Engineer: The target is the DUF1330 domain-containing protein from Pelistega ratti, and the binder is a nanobody, numbered straight along its chain. These are the two sequences.
Target: MAAYIVMHIEVSNPAQYEQYKVLSSLAMKAHDAKILVRGGEEIVLEGESLKRTVIMEFPSVKAAQSFYHSSQYRRARNVREGAAKVDMCIIQGI
Starting nanobody: QVQLVESGGGLVQAGGSLRLSCAASGFTLSDFITYWYRQAPGKEREWVAAISNRVDVTRYADSVKGRFTISRDNAKNTVYLQMNSLKPEDTAVYYCNVEDDGDTGDDREYWGQGTQVTVSA

The predicted pose of the binder on its target:
């Protein structure tokens, strides 16, 4: 059963956020993350914009957890600090 | 129509230098994050270096820090990997990889065919 990481990101420091993207992409590759959405065009149907959305697919919840807690992604998270407001979760797929 | 072509590989003695090129056609390279990877015989492909899109932030694997330098020439639509103080363990096929960050609404990734680097003792 696939699992998904869903992120909504409001970027406040674009230059610092670009540094995060280099490191996060490396972490995604190291953990076989399949990127389904990365900053794609948003059409708001109800409510407010969710800003930048990233959706990644993993083979399991455990794989998604391993990615999030990995040394590679911790380095990316450290670089992101102060550059964006992030809401991020793992969702079990069907 | 879209191509990444690596060049500059070859045979070099330990301690020597090579400069690899990754030339792009069919797209603007500075819109993409560019990576160099390498794969030695019998090993998994490993990341070597990266340069960010639009902003020249560079990152390196620990095994090559201080010896390798990644750079970009936007006028030539080309990324380089300057490899100095080469060691036999640097022997591998080197691949250029580019990945856009979705700003254009598409999530595109391209790989080159690879260029062989052989470092003799």
């Amino acid at each position: 059963m696939a699992a998904y990481i869903v992120m909504h990101i409001e970027v406040s420091n674009p230059a610092q956020y670009e540094q995060y993207k280099v490191l996060s992409s490396l972490a995604m590759k190291a953990h076989d993350a399949k990127i389904l959405v990365r900053g794609g065009e948003e059409i708001v149907l109800e409510g407010e914009s969710l800003k930048r959305t990233v959706i990644m697919e993993f083979p399991s919840v455990k794989a998604a957890q391993s990615f999030y807690h990995s040394s590679q992604y911790r380095r990316a998270r450290n670089v992101r600090e102060g550059a964006a407001k992030v809401d991020m979760c793992i969702i079990q797929g069907i | 129509q879209v191509q990444l072509v690596e060049s500059g590989g070859g045979l070099v003695q330990a301690g020597g230098s090579l400069r690899l090129s990754c030339a792009a056609s069919g797209f603007t390279l500075s819109d993409f994050i560019t990576y160099w990877y390498r794969q030695a015989p019998g090993k998994e492909r490993e990341w070597v270096a990266a340069i960010s899109n639009r902003v020249d932030v560079t990152r390196y694997a620990d095994s090559v820090k201080g010896r390798f330098t990644i750079s970009r020439d936007n006028a030539k639509n080309t990324v380089y990997l300057q490899m100095n103080s080469l060691k036999p363990e640097d022997t591998a096929v080197y691949y250029c990889n580019v990945e856009d960050d979705g700003d254009t609404g598409d999530d595109r990734e391209y790989w080159g065919q690879g260029t062989q680097v052989t470092v003799s003792a």
How does the starting design sit?

Analyst: Structures and effects alike are computed, the effects by comparing a structure prediction model's interface scores; nothing here is measured. The nanobody covers a target helix running from E18 to K29, plus strand residues I35, R38 and R52. In CDR1, I33 packs against the target's K21 and V22, and Y35 against L26 and K29. In CDR2, V57 touches Q19 and R59 touches V22 and L23. CDR3 is rich in acids: E99, D101, D103, D107 and E109 form salt bridges with the target's K21, K29, R38 and R52. Some of those acids also lie near the target's E18, a like charge.

Engineer: Take I33K in CDR1 with G102Q in CDR3. I33 lies on K21 and V22, while G102 only grazes the target's R38, G39 and G40. What happens?

Analyst: Predicted binding is weaker, so the starting design remains the best design so far. The model no longer places this mutant reliably, so its new contacts can't be read. One plausible reason is that K33 brings a positive charge towards the target's K21.

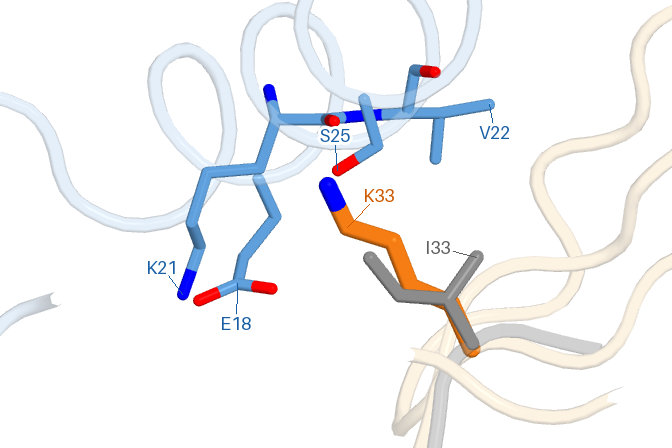
I33K, with the mutant laid onto the earlier design's pose, near target residues E18, K21, V22 and S25; the old side chain is gray, the new one orange and the target's residues blue. Only one of the repeated predictions is pictured each time, with dashes for its possible hydrogen bonds; only those that persist from model to model count as bonds in the text.

Engineer: What about I33D with V55G in CDR2 and D107Y in CDR3? V55 has no steady contact, and D107 pairs with the target's R38.

Analyst: Predicted binding is stronger, and all three mutations stay in the best design so far. D33 sits near E18, a like charge, so it offers no obvious gain. Y107 gives up the salt bridge to R38 and packs on I35 instead. An aromatic ring suits that nonpolar side chain, which may help, but the three changes can't be separated.

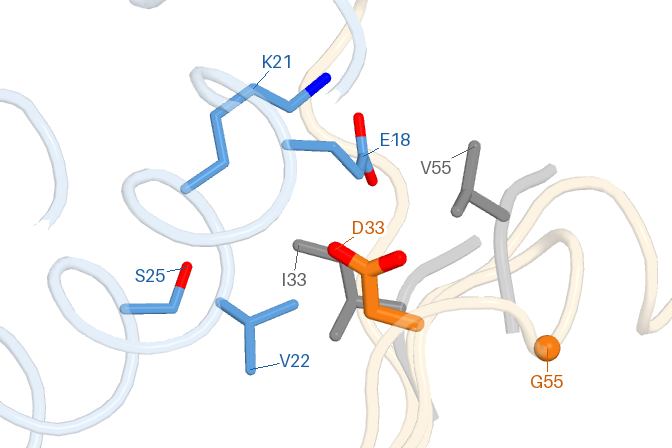
I33D and V55G, near target residues E18, K21, V22 and S25.

Engineer: Next come R54S in CDR2 and D103P in CDR3. R54 makes no steady contact; D103 now has salt bridges to the target's K21 and R52.

Analyst: This mutant is also predicted to bind more strongly, so S54 and P103 are kept. S54 hydrogen-bonds to the target's E18, and neighbouring S52 now does too. Small polar side chains plausibly suit that acid. P103 loses both salt bridges and touches nothing steadily; the contacts don't explain why that loss is affordable.

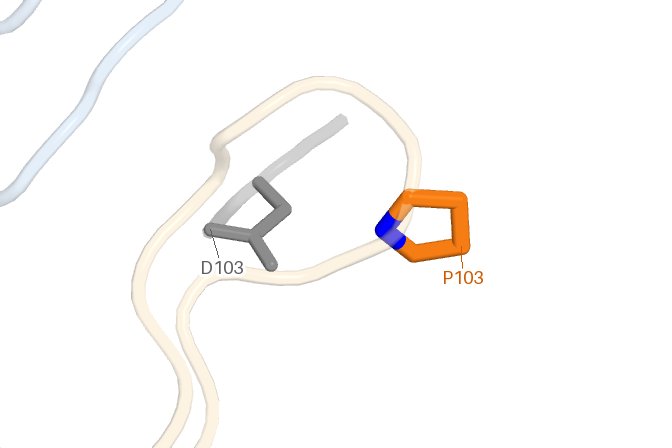
D103P, with the old binder laid onto the new pose; no target residue is close enough to be drawn.

Engineer: Now A50T in CDR2 and G105T in CDR3. A50 is only just within reach of the target's V22, and G105 skims the stretch from R38 to E41.

Analyst: Predicted binding is weaker, and neither mutation is kept. T50 does pack on V22, but T105 has no steady contact and Y107 loses its packing on I35. The added bulk at 105 may disturb the loop, though the pair doesn't show which mutation matters.

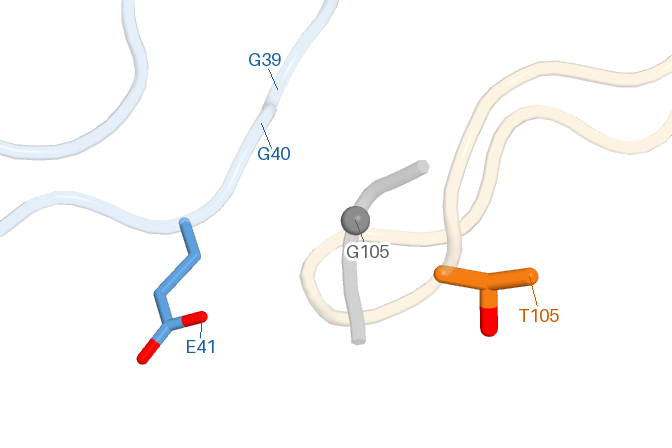
G105T, near target residues G39, G40 and E41.

Engineer: Consider Y35H and E99H together. Y35 in CDR1 packs on the target's S25 and L26; E99 in CDR3 hydrogen-bonds to S25 and forms salt bridges with K29 and R38.

Analyst: Predicted binding is far weaker, so both original residues stay. The model finds no dependable placement. Histidine lacks glutamate's negative charge, so it probably can't replace E99 between two basic residues. Y35H may contribute as well.

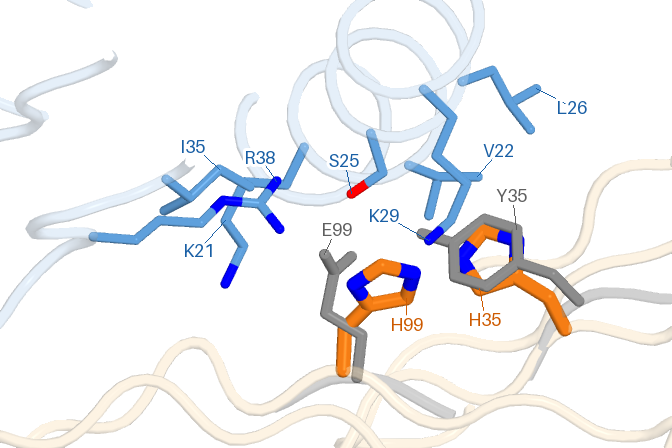
E99H and Y35H, near target residues K21, V22, S25, L26, K29, I35 and R38.

Engineer: And Y35Q with R59Q? R59, in CDR2, packs on the target's L23.

Analyst: The predicted loss of binding is large again, and the best design so far is unchanged. The pose is too uncertain to read contacts from. Glutamine has no aromatic ring to lay against S25 and L26, a likely handicap at 35, but R59Q could share the blame.

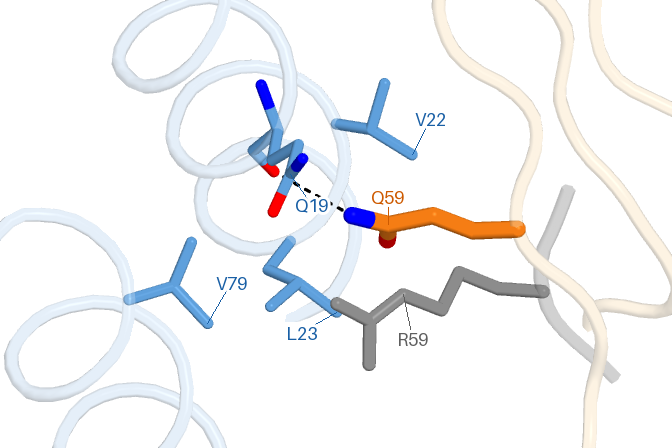
R59Q, near target residues Q19, V22, L23 and V79.

Engineer: Y35F keeps a ring at that position. It comes with S52R in CDR2, where S52 bonds to the target's E18, and with E99A in CDR3.

Analyst: Predicted binding is far weaker, and none of the three is adopted. F35 still packs on S25 and L26, and reaches K29 too. R52 forms a salt bridge with E18 but lies near K21, a like charge. A99 loses the hydrogen bond to S25 and the salt bridges to K29 and R38. Losing that acid is the likeliest cause, though not an isolated one.

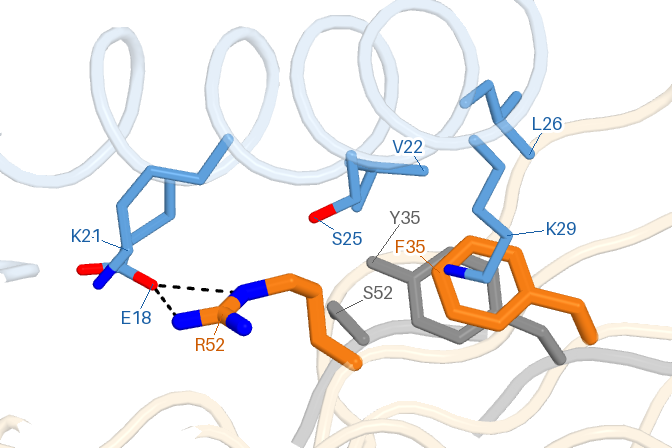
Y35F and S52R, near target residues E18, K21, V22, S25, L26 and K29.

Engineer: Let's turn to S54G and Y107L. S54 hydrogen-bonds to the target's E18, and Y107 packs on I35 and R38.

Analyst: Here too, predicted binding is far weaker, and the serine and tyrosine remain. G54 has no side chain to bond with E18, and S52 loses its own bond there. L107 still packs on I35 but no longer on R38. Leucine, lacking an aromatic ring, may be a poorer partner for arginine.

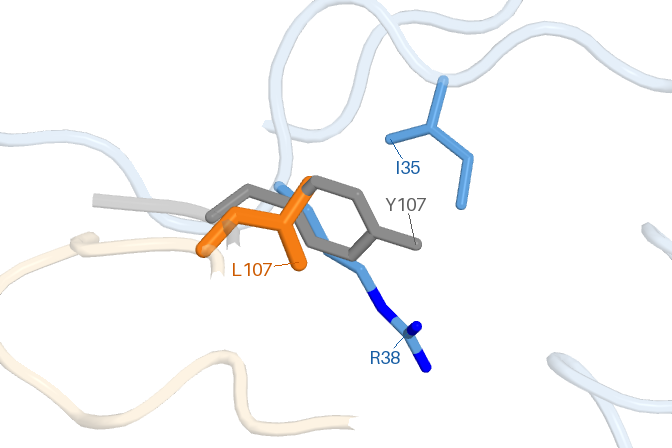
Y107L, near target residues I35 and R38.

Engineer: What does N97Y do alongside G105T? N97, in CDR3, hydrogen-bonds to the target's K29.

Analyst: Predicted binding is weaker, so the mutant is set aside. Y97 keeps the bond to K29 and packs on it as well. Yet Y37 and W111 lose their packing on K29, and E99 loses its salt bridge there. The larger side chain may crowd out these neighbours; G105T again leaves no steady contact at 105.

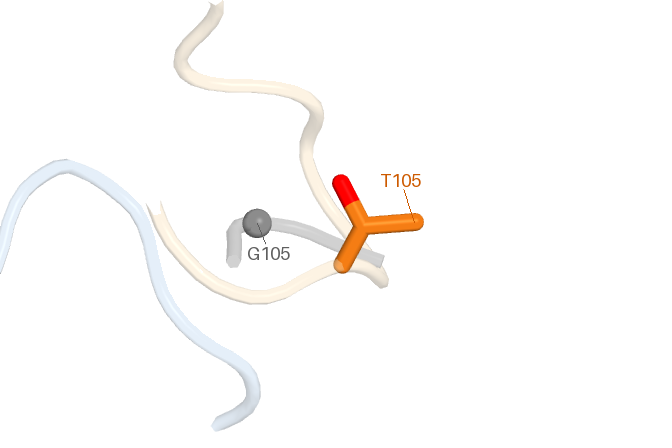
G105T, with the old binder laid onto the new pose; no target residue is close enough to be drawn.

Engineer: Both CDR1 positions change in D33S with Y35G. D33 comes only loosely near the target's V22, while Y35 packs on S25 and L26.

Analyst: Predicted binding is far weaker, and both residues stay as they are. The mutant has no trustworthy pose. Glycine removes the whole tyrosine side chain, and with it the packing, which is the more probable cause given how little D33 touches.

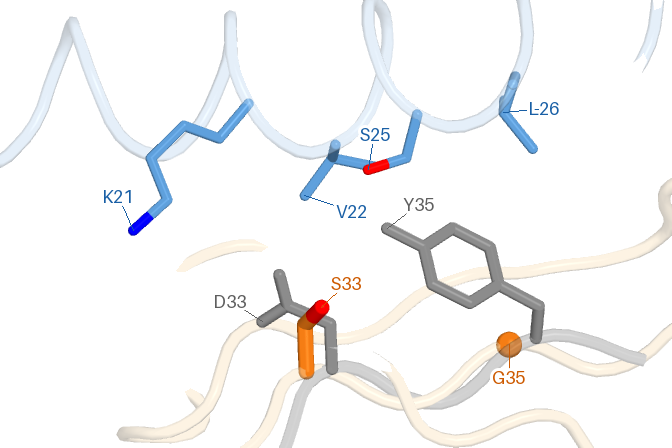
Y35G and D33S, near target residues K21, V22, S25 and L26.

Engineer: How about Y35N with V57L? V57, in CDR2, packs on the target's E18 and Q19.

Analyst: Predicted binding drops sharply, leaving the best design so far in place. The placement is again unreliable. Asparagine is small and polar, with no ring to cover S25 and L26, so it is a reasonable suspect. What V57L does by itself can't be told.

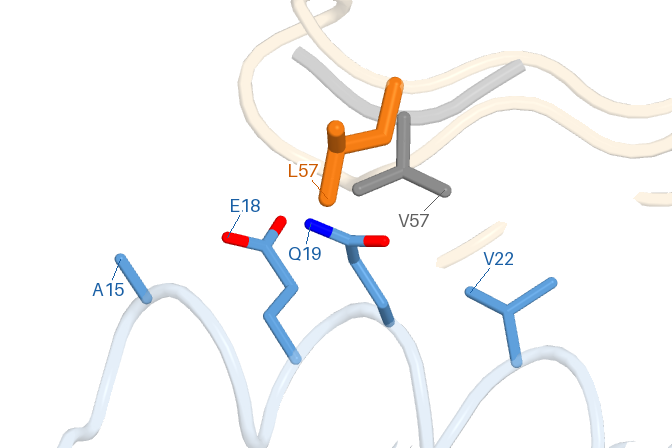
V57L, with the mutant laid onto the earlier design's pose, near target residues A15, E18, Q19 and V22.

Engineer: Y35N appears once more, now with N97S and Y107I in CDR3. Those two positions contact K29, and I35 with R38.

Analyst: This mutant is predicted to bind far more weakly, and nothing is kept. With no confident placement, the three effects can't be divided. Two aromatic rings disappear at once, which probably strips packing from both the helix and the strand.

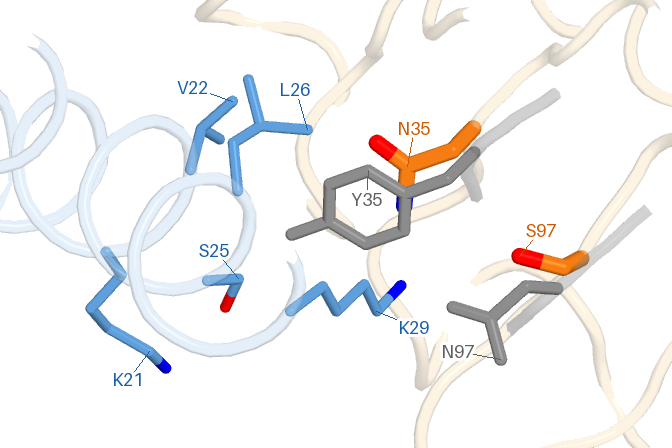
Y35N and N97S, near target residues K21, V22, S25, L26 and K29.

Engineer: N97S also comes with S52N, a swap of one polar residue for another beside the target's E18.

Analyst: Predicted binding is weaker, and both mutations are dropped. N52 still hydrogen-bonds to E18, but S54 loses its bond there. S97 has no steady contact, and Y37 and W111 no longer pack on K29. Serine may simply be too short to reach K29.

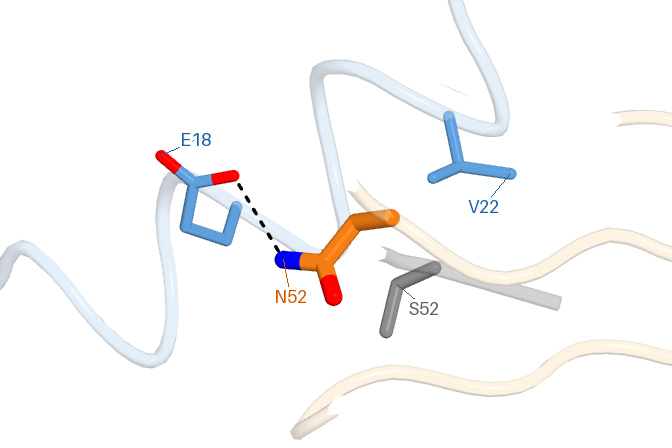
S52N, near target residues E18 and V22.

Engineer: In CDR2, try N53D with S54G. N53 has only a marginal contact with the target's E18.

Analyst: Predicted binding is weaker, so N53 and S54 remain. D53 puts a negative charge near E18, G54 can't make the serine's hydrogen bond, and S52 loses its bond as well. Repulsion between the two acids would fit, alongside the lost bonds.

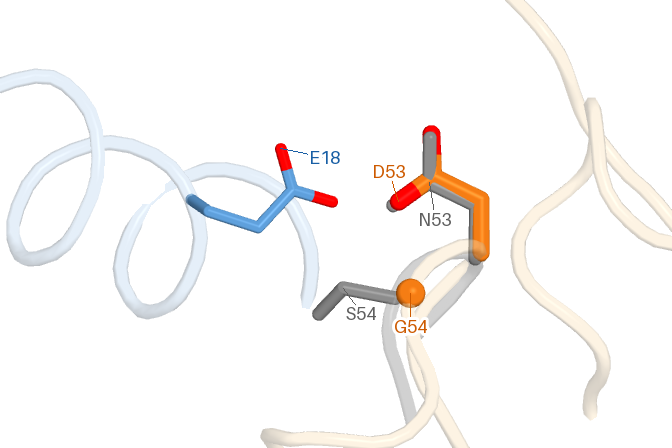
N53D and S54G, near target residue E18.

Engineer: Then D33I, N53S and V57F, which add nonpolar bulk at two positions and shorten a third.

Analyst: Predicted binding is about the same, so the best design so far is not replaced. I33 packs on K21 and V22, S53 hydrogen-bonds to E18, and F57 spreads over Q19, V22 and L23. Against that, S52 loses its bond to E18, Y35 its packing on S25 and R59 its packing on L23. Gains and losses seem to offset each other.

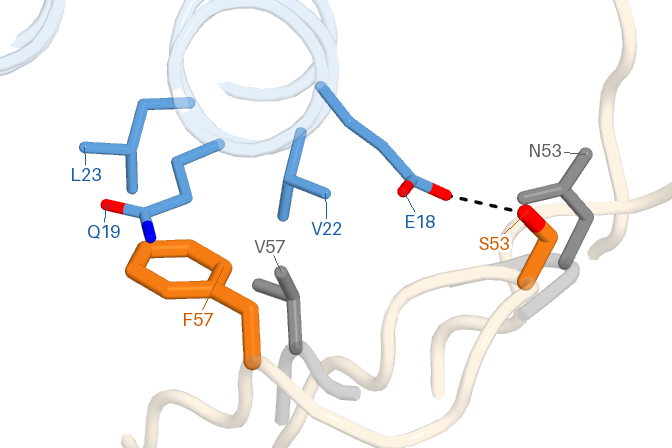
V57F and N53S, near target residues E18, Q19, V22 and L23.

Engineer: G105K and D106G are neighbours in CDR3. G105 still only skims the target from R38 to E41, and D106 has no steady contact.

Analyst: Predicted binding is stronger, and K105 and G106 join the best design so far. Neither makes a steady contact, but P103 now packs on the target's E41. The mutations may reshape the loop indirectly; the contacts don't settle it.

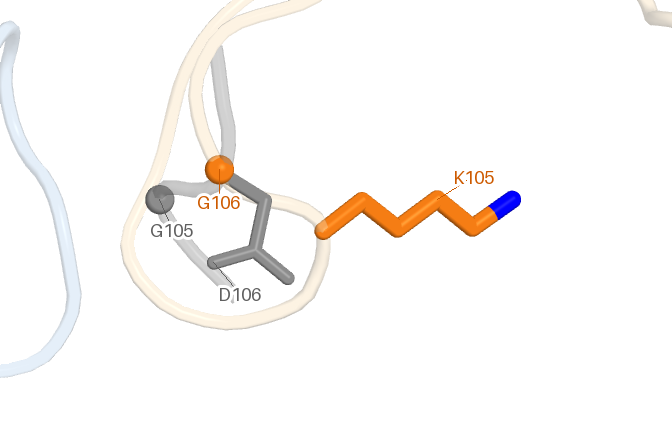
G105K and D106G, with the old binder laid onto the new pose; no target residue is close enough to be drawn.

Engineer: What of S30G in CDR1, N53K in CDR2 and R108V in CDR3? S30 and R108 have no steady contacts.

Analyst: Predicted binding is essentially unchanged, and the mutant isn't adopted. G30 and V108 still touch nothing steadily. K53 lies near K21, a like charge, so any attraction to E18 may be cancelled.

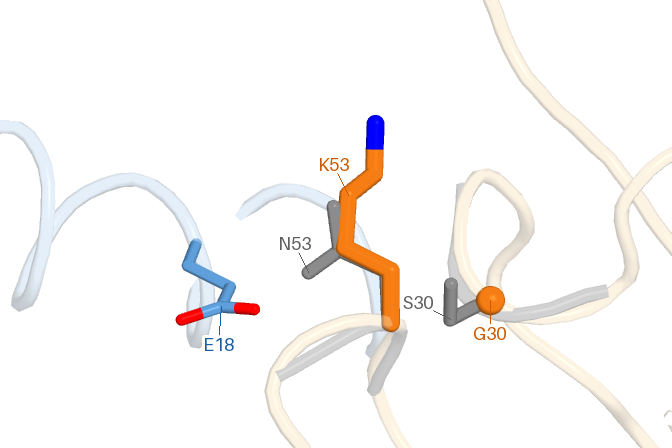
N53K and S30G, near target residue E18.

Engineer: Consider N53D, D101L and P103R. D101, in CDR3, has salt bridges to the target's K21, R38 and R52.

Analyst: Predicted binding is far weaker, and all three are rejected. L101 packs on K21 but, being uncharged, can't form the salt bridges, probably a serious loss. D53 again sits near E18, R103 loses the contact with E41, and Y35 and S52 lose hydrogen bonds to S25 and E18.

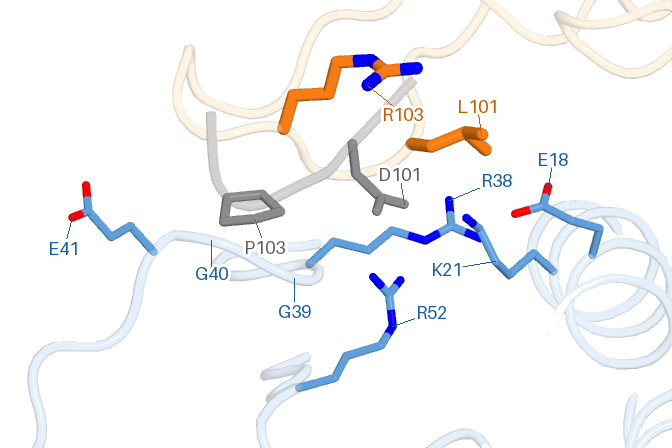
D101L and P103R, near target residues E18, K21, R38, G39, G40, E41 and R52.

Engineer: Which design finishes as the best?

Analyst: The one carrying I33D, V55G, D107Y, R54S, D103P, G105K and D106G. Its predicted binding is far stronger than the starting design's, with a confident modelled interface.
Final nanobody: QVQLVESGGGLVQAGGSLRLSCAASGFTLSDFDTYWYRQAPGKEREWVAAISNSGDVTRYADSVKGRFTISRDNAKNTVYLQMNSLKPEDTAVYYCNVEDDGPTKGYREYWGQGTQVTVSA

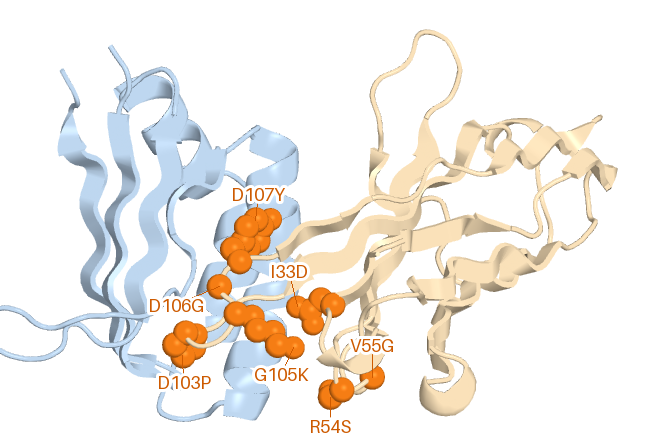
The whole final complex, with the target pale blue, the binder pale orange and the side chains that differ from the start as orange spheres.

Engineer: So what does this target want from a binder?

Analyst: The predictions favor acids in CDR3 facing the target's basic cluster: E99 towards K29 and R38, and D101 towards K21, R38 and R52. Mutants that lose either acid are far weaker, though always with other changes. They also favor an aromatic residue at 35 over S25 and L26. Every replacement with a non-aromatic residue or histidine loses the pose; phenylalanine keeps the packing, but its own effect is hidden by E99A.

At 107, tyrosine over I35 and R38 looks better than leucine or isoleucine, again without an isolated test. At 97, asparagine suits K29: serine loses the contact, and tyrosine disturbs its neighbours. Near E18, small polar residues at 52 and 54 fit well, and an added acid at 53 is best avoided. Position 33 stays unresolved, since aspartate and isoleucine both appear in well-ranked designs. So does 105, where threonine accompanies weaker predictions and lysine a stronger one, always with a partner mutation.